The target is an archaeal peptidyl-tRNA hydrolase, an enzyme that frees tRNA from unfinished peptides. The site is a largely helical surface, bordered by beta strands, loops and the target's C-terminus.

Target sequence: MNSADDEIKFVVVVRKDLGMGVGKIAGQVGHACSTVVWENPDRVANWFKYGNQKKAILKVQSESELIEIIKKAQAYGIITTIIRDAGKTQIEPNTMTCCGFGPDYSTKLDRLTGHLKLL

The starting design is a 94-residue minibinder with three helices: QREISDLLNQLLDLLIQLFFEFALASGGDRDLFFRYMWAFFDYLAELSDDPDPDPPDDPASDEAFNEAKGIYAPYAERFESIARELAEVEREER

The two are predicted to dock like this:
């Protein structure tokens, strides 16, 4: 595989099963994005330089499905950014709502999340 | 469903631009940066058809919340347009 043609992207996987309204989903996904940018400056610099800030927003239907993806990501050395709700809105405190994956090469992320559907 | 994802991507593109503004304004203070982000998330929740925003316990008087409003104000109409489309698309999918 030629890395020169592989885009850098950031993937957020959202728990659709929680029934969050669109505003809550947007906030949780935004939180994942801002957190990964702040906490991973070298990786984000590559994402801006090589990925044009490309993002994909995908869904799963259970916590266990999301946890399995997180475990695989960590085994591949992919940055995971787990977002847990503070518990002030809609759902129980400390509930995992979504997880960011990367930024990383699209080919690598697709092995992890390529079977998931867009939100 | 795809329309929601597309709209969220557009929203996140604007957020990235705003992130740089918040990071600059915070002067490298991580706690201040995240307080700016919390203020923005409250505003974003207020724009949606979802009536359940994360209310601040301590911070309508909070200088950081007021500063964040000044920083995101130039983006507000763009965010409002996207939020209205998100609410409409979600309603149509139901």
């Amino acid at each position: 595989m030629n890395s020169a043609d592989d885009e850098i992207k950031f993937v957020v996987v959202v728990r659709k099963d929680l029934g969050m309204g669109v505003g809550k989903i947007a906030g949780q996904v935004g939180h994942a994005c801002s957190t990964v940018v702040w906490e991973n400056p070298d990786r984000v610099a590559n994402w801006f330089k090589y990925g044009n800030q490309k993002k994909a927003i995908l869904k799963v239907q259970s916590e266990s499905e999301l946890i399995e993806i997180i475990k695989k990501a960590q085994a591949y050395g992919i940055i995971t950014t787990i977002i847990r709700d503070a518990g002030k809105t809609q759902i129980e405190p400390n509930t995992m709502t979504c997880c960011g994956f990367g930024p990383d090469y699209s080919t690598k992320l697709d092995r992890l999340t390529g079977h998931l559907k867009l939100l | 469903q795809r329309e929601i994802s597309d709209l969220l991507n557009q929203l996140l593109d604007l957020l990235i631009q705003l992130f740089f503004e918040f990071a600059l304004a915070s002067g490298g203070d991580r706690d201040l940066f995240f307080r700016y982000m919390w203020a923005f998330f409250d505003y974003l929740a207020e724009l949606s058809d979802d009536p359940d925003p994360d209310p601040p316990d301590d911070p309508a008087s909070d200088e950081a919340f007021n500063e964040a409003k000044g920083i995101y104000a130039p983006y507000a109409e763009r965010f409002e347009s996207i939020a209205r489309e998100l609410a409409e698309v979600e309603r149509e999918e139901r």

All structures and binding effects described here come from computation rather than measurement. Each round makes substitutions in the parent sequence, the best design up to that point.

## Round 1: L12M+F19N+D29S

With L12M+F19N+D29S present, the binder's predicted hold on the target stays about the same. In binder helix 1, Met12 keeps leucine's contacts with the target's Val29, Cys33, Lys55 and Ile57 and adds Phe10 and Val12. Asn19 hydrogen-bonds to target Ser34, which phenylalanine only grazed, while loop position 29 still just brushes target Trp38. The added contacts bring no net benefit, and the parent sequence stays.

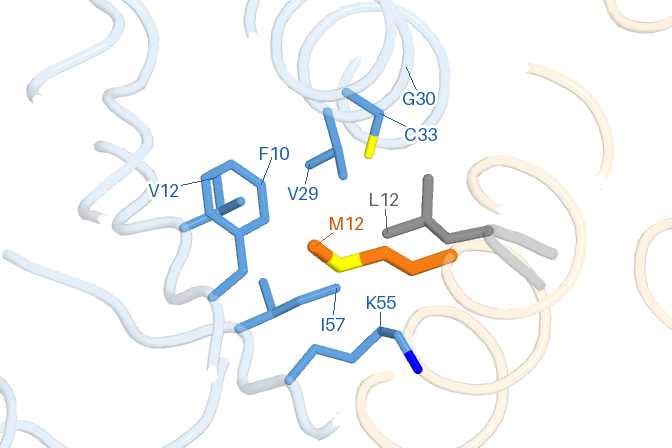
L12M, with the old side chain in gray, the new one in orange and target residues, including Phe10, Val12 and Val29, in blue. These views use one predicted model apiece and draw its polar contacts as dashes; the text goes by what most predictions agree on, which may be fewer bonds.

## Round 2: Q17R

In a word, the prediction for Q17R is better. Glutamine at this helix 1 position has no lasting partner, whereas the longer arginine hydrogen-bonds to Gln53 in a target loop. Binder Leu8 also gains contact with target Leu119, and binder Leu12 with target Phe10, suggesting that the helix sits more snugly. Q17R is carried forward.

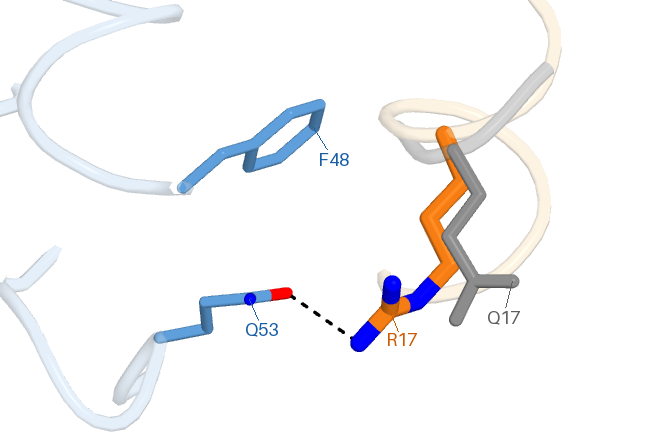
Q17R beside target Phe48 and Gln53, with the old binder laid onto the new pose.

## Round 3: L15I+W38R+S48R

The L15I+W38R+S48R variant is predicted to bind the target worse. In the parent sequence, Leu15 of helix 1 rests against target Cys33, while the binder's Trp38 and Ser48 in helix 2 make no consistent contact. The variant cannot be placed reliably, so its contacts are unknown. A beta-branched isoleucine may fit poorly, but the arginines could equally be responsible. None is kept.

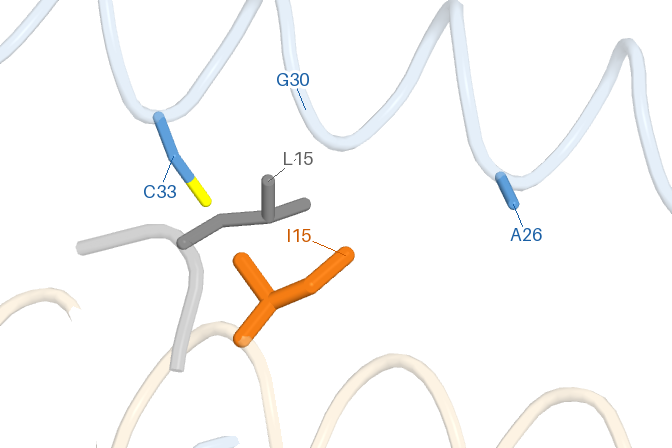
L15I near target Ala26, Gly30 and Cys33.

## Round 4: I16F+F34Y+P53E

In the I16F+F34Y+P53E variant, modelled recognition of the target is essentially unchanged. Binder Phe16 occupies isoleucine's hydrophobic patch of target Phe10, Cys33, Val37, Trp47 and Phe48, and also reaches Val36 and Lys55. However, binder Tyr34 has less contact with target Trp38 than phenylalanine had, binder Glu53 only skims target Lys88, and binder Arg17 loses its hydrogen bond. Gains and losses may cancel, and the parent sequence stands.

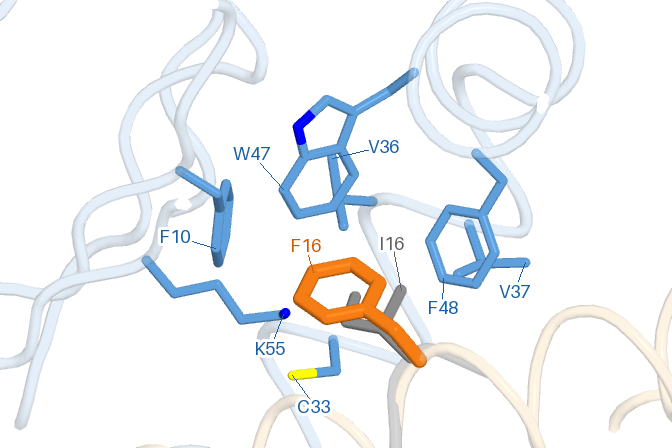
I16F among target residues including Phe10, Val36, Trp47 and Phe48.

## Round 5: A23Y

Binding is computed for A23Y, which helps greatly. Alanine in binder helix 1 hardly reaches target Val37, but tyrosine lies against the target's Val37, Trp38 and Pro41. The ring probably covers a nonpolar patch that a methyl group leaves exposed. As the only substitution, A23Y earns the credit and joins the parent sequence.

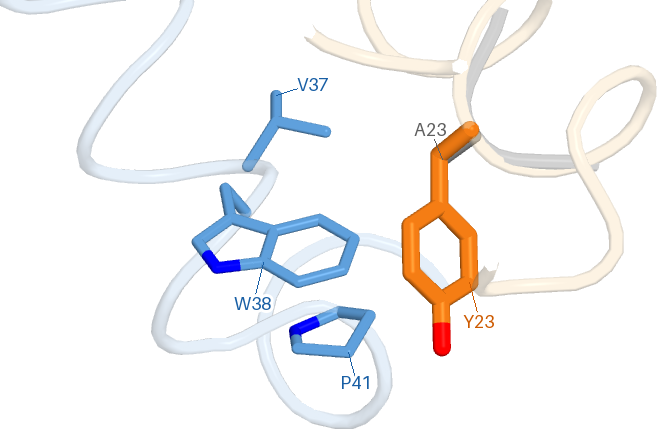
A23Y with target Val37, Trp38 and Pro41.

## Round 6: S5N+D13S+D29G

With S5N+D13S+D29G included, the binder is expected to underperform the parent sequence. Binder Asn5 hydrogen-bonds to the backbone of target Ile57, which serine only brushed. Ser13 trades aspartate's salt bridge to target Lys55 for a hydrogen bond, and Gly29 remains at the fringe of target Trp38. Elsewhere, binder Arg17 loses target Gln53 and binder Phe33 loses target Ser34. No single cause can be picked out, and the set is dropped.

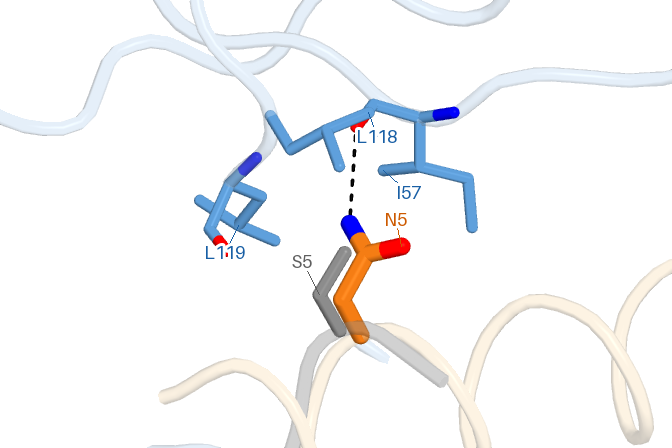
S5N near target Ile57, Leu118 and Leu119.

## Round 7: Q1W+L12F+F33V

With Q1W+L12F+F33V present, the binder's predicted hold loosens sharply, and no reliable bound structure emerges. In the parent sequence, Leu12 sits among the target's Phe10, Val12, Val29, Lys55 and Ile57. Binder Phe33 covers target Ser34, Val37 and Trp38, while binder Gln1 grazes target Leu119. A rigid ring may crowd the pocket at position 12, and valine may leave a gap at 33, though neither is tested alone. The parent sequence is retained.

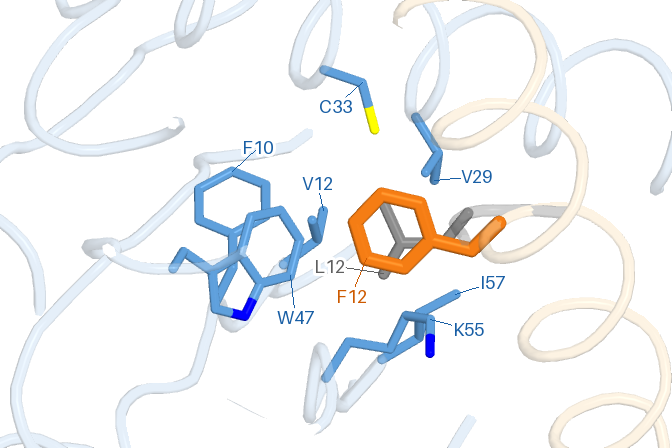
L12F among target residues including Phe10, Val12, Val29 and Ile57.

## Round 8: S5A+N9E+F41M

The one-word forecast for S5A+N9E+F41M is better. In binder helix 1, Ala5 settles against target Leu119 and Glu9 against target Ala56 and Ile57, where the old residues made only glancing contact. In helix 2, Met41 lies over target Gly27 and Gly30, whereas phenylalanine lay over Gly30 and His31. Alanine and glutamate favor helices, and flexible methionine may suit the shallow surface over the glycines. All three are carried forward, with the credit unresolved.

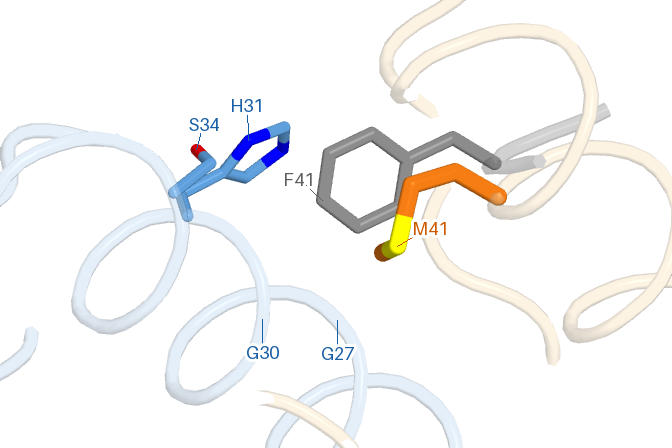
F41M with target Gly27, Gly30, His31 and Ser34.

## Round 9: Q1S+D13G+P55E

The Q1S+D13G+P55E variant is predicted to bind the target better. Binder Ser1 forms a backbone-to-backbone hydrogen bond with target Leu119, which glutamine merely brushed. Gly13 gives up the salt bridge to target Lys55, and binder loop position 55 has no stable contact before or after.

Binder Leu8 gains target Ile25, binder Leu15 gains target Val29 and Gly30, and binder Arg17 no longer sits near the like charge of target Lys55. Helix 1 may be seating more closely, and the salt bridge appears dispensable in this combination. All three enter the parent sequence.

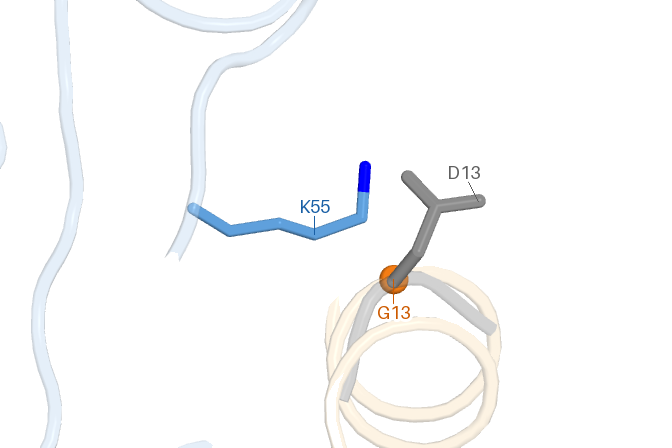
D13G beside target Lys55.

## Round 10: E3R

In the E3R variant, predicted recognition is about the same. Neither glutamate nor arginine at this helix 1 position engages the target consistently, which probably explains why reversing the charge matters so little. The parent sequence keeps Glu3.

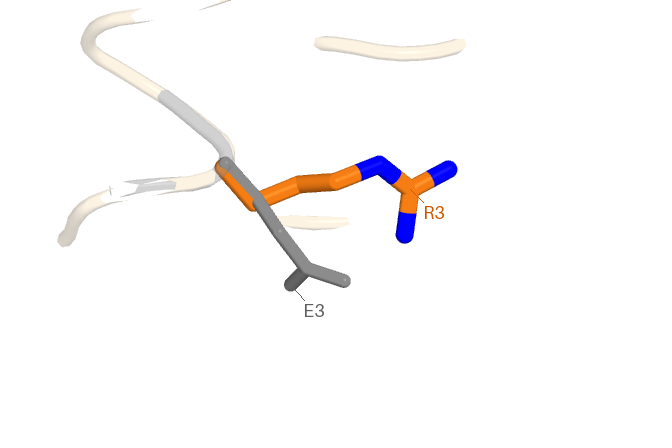
E3R, with no target residue close enough to be drawn.

## Round 11: I16A+F20Y+R30K

Binding is computed for I16A+F20Y+R30K, which neither helps nor hurts. Binder Ala16 retains target Trp47 and Phe48 but loses Phe10 and Cys33. Tyr20 exchanges target Val44 for Val37, and Lys30 leans on target Trp38 as arginine did. Binder Leu12 now reaches target Trp47, and the backbone of binder Gly13 bonds to target Gln53, perhaps offsetting the smaller side chain at 16. The set is not adopted.

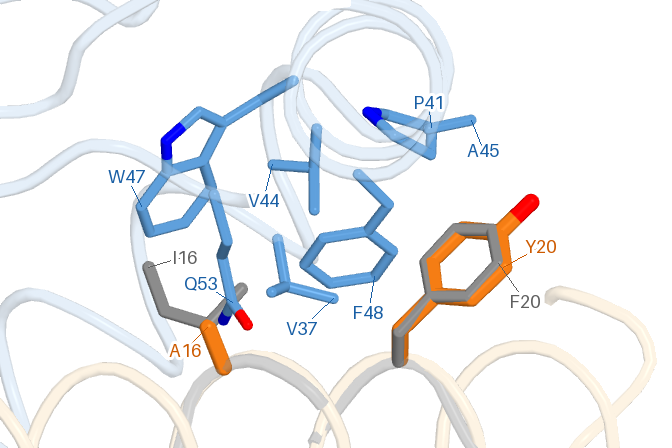
I16A+F20Y with target residues including Val37, Pro41, Trp47 and Phe48.

## Round 12: G13Q+L15F+L86Y

As long as G13Q+L15F+L86Y is included, the binder is expected to fall far behind the parent sequence. Binder Gln13 meets target Lys55 more fully than glycine did. Phe15 keeps leucine's partners, target Val29, Gly30 and Cys33, and Tyr86 in helix 3 stays on target Val22. However, binder Ser1 and Ala5 lose their contacts with target Leu119, and binder Leu8 loses target Ile25. Each substitution adds bulk, which may prop the surfaces apart. All are discarded.

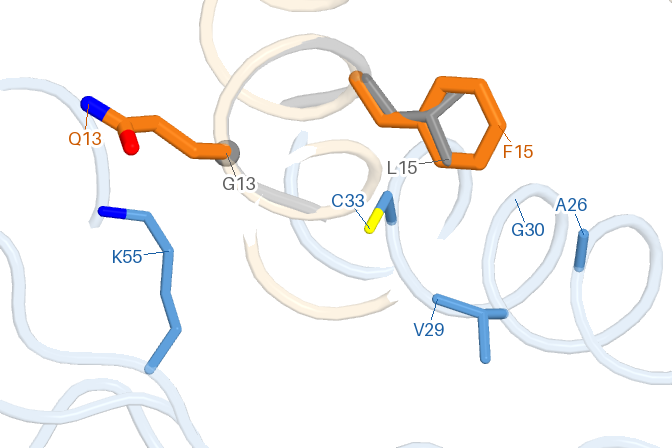
G13Q+L15F with target Ala26, Val29, Gly30, Cys33 and Lys55.

## Round 13: D50P

Once D50P is present, the binder's modelled hold loosens. Asp50, in the loop after helix 2, rests against target Gly23 and Lys24, whereas proline finds no lasting partner. Binder Ser1 also loses its bond to target Leu119, and binder Leu8 leaves target Ile25 and Ile57. Proline's restricted backbone may reshape the loop and shift the binder. Asp50 stays.

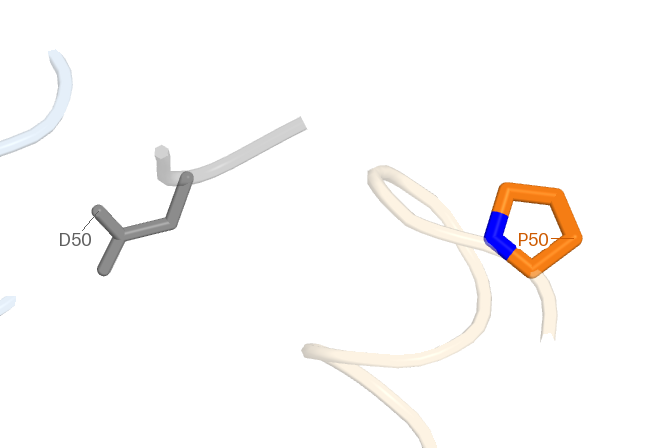
D50P, with the old binder laid onto the new pose and no target residue near enough to be drawn.

## Round 14: R30L

Summed up briefly, the prediction for R30L is far worse. Both side chains contact target Trp38 from helix 2, yet binder Leu8 loses target Ile25 and Ile57, and binder Leu15 loses target Val29. The local contacts do not explain so large a drop. Since lysine is tolerated within the round 11 set, a long, positively charged side chain may be what suits this spot beside an aromatic ring. Arg30 stays.

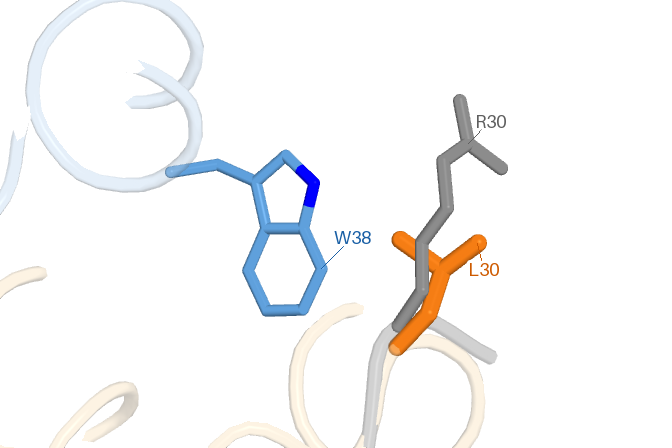
R30L beside target Trp38.

## Round 15: L11P+R17E+E55Y

The L11P+R17E+E55Y variant is predicted to bind far worse. Binder Pro11 loses leucine's contact with target Ala26, Glu17 remains against target Phe48, and Tyr55 newly grazes target Lys88. The binder's Ser1 and Leu8 lose contacts too. Proline lacks the backbone amide hydrogen that a helix uses, so distortion of helix 1 is plausible, although the charge reversal at 17 may contribute. None is carried forward.

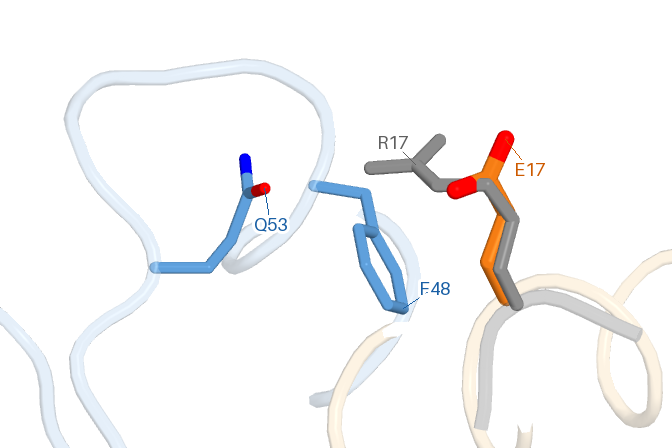
R17E near target Phe48 and Gln53.

## Round 16: F34L

In the F34L variant, computed recognition of the target is poorer. Phe34 in binder helix 2 lies against target Trp38, and leucine fails to maintain that contact. Binder Phe20 gains target Val37, but the binder's Ser1 and Leu8 again lose contacts. An aromatic ring seems preferred here, consistent with tyrosine being tolerated within the round 4 set. Phe34 is kept.

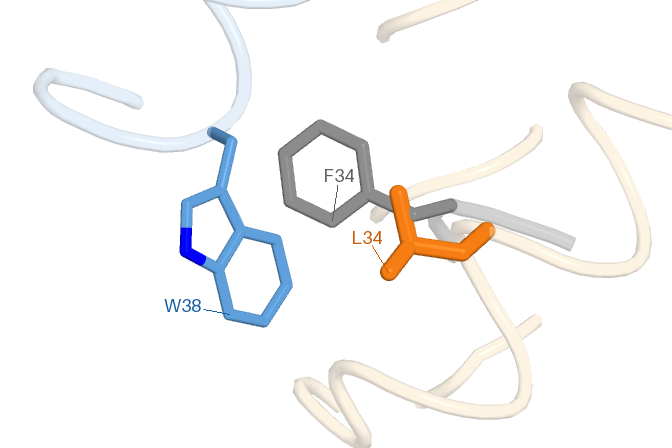
F34L beside target Trp38.

## Round 17: E9M+F19N+M41H

Binding is modelled for E9M+F19N+M41H, which hurts it. Binder Met9 keeps glutamate's contacts with target Lys55 and Ala56. Asn19 gains a hydrogen bond to target Ser34 but leaves Gly30, and His41 retains target His31 while losing Gly27 and Gly30. Uncovering these glycines may be costly, though F19N also appears in the neutral round 1 set and cannot be singled out. The parent sequence is unchanged.

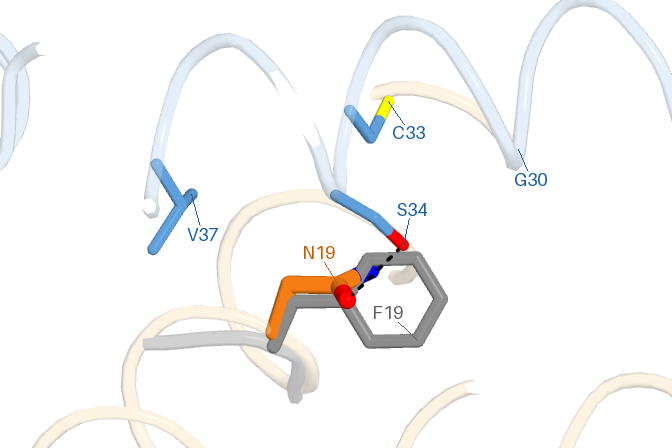
F19N with target Gly30, Cys33, Ser34 and Val37.

## Round 18: F20Y

With F20Y included, the binder is expected to track the parent sequence closely. Either ring on helix 1 contacts the target's Pro41, Ala45 and Phe48, with tyrosine trading Val44 for Val37. The ring probably does the work, and the hydroxyl adds little. Phe20 remains.

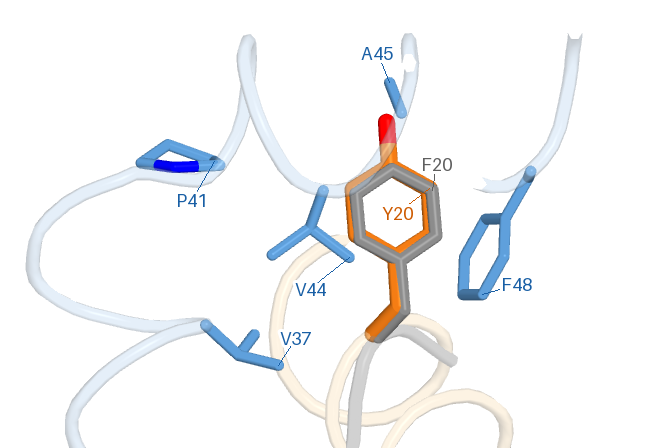
F20Y with target Val37, Pro41, Val44, Ala45 and Phe48.

## The resulting design and what the target favors

The best design is the round 9 variant, which carries Q1S+S5A+N9E+D13G+Q17R+A23Y+F41M+P55E. It is predicted to bind far better than the starting design, and its interface is modelled with confidence.

Final sequence: SREIADLLEQLLGLLIRLFFEFYLASGGDRDLFFRYMWAFMDYLAELSDDPDPDEPDDPASDEAFNEAKGIYAPYAERFESIARELAEVEREER

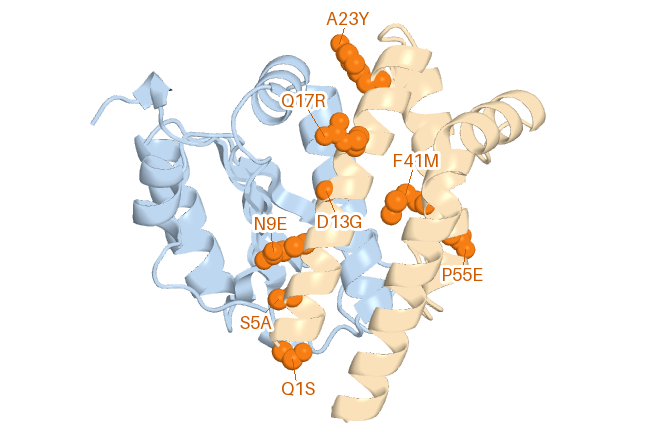
The whole final complex, with the target in pale blue, the binder in pale orange and side chains that differ from the start as orange spheres.

The predictions favor a long hydrophobic face on binder helix 1. Leucines at 8, 11, 12 and 15, together with Ile16 and Phe19, cover the target helix from Ile25 to Val37 and the neighboring strands. Binder position 20 accepts either phenylalanine or tyrosine. The clearest single gains are tyrosine at 23, against target Val37, Trp38 and Pro41, and arginine at 17, which ends up against target Phe48 without its earlier hydrogen bond. Small residues at binder positions 1, 5 and 13, glutamate at 9 and methionine at 41 are favored only as parts of groups.

On helix 2, the predictions favor a long cationic side chain at 30 and an aromatic ring at 34, which join binder Phe33 around target Trp38. The following loop supplies acidic residues: binder Asp50 rests on target Gly23 and Lys24, binder Asp52 bonds to the backbone of target Thr89 and Gln90, and binder Asp54 forms a salt bridge with target Lys24. Of these three, only Asp50 is tested.

The predictions argue against leucine at binder position 30 or 34 and proline at 50. Less certainly, because the evidence comes from combined substitutions, they also disfavor proline within helix 1 and phenylalanine in place of Leu12 or Leu15. An added contact or hydrogen bond does not by itself promise better predicted binding, so each substitution is best judged by how the whole interface responds.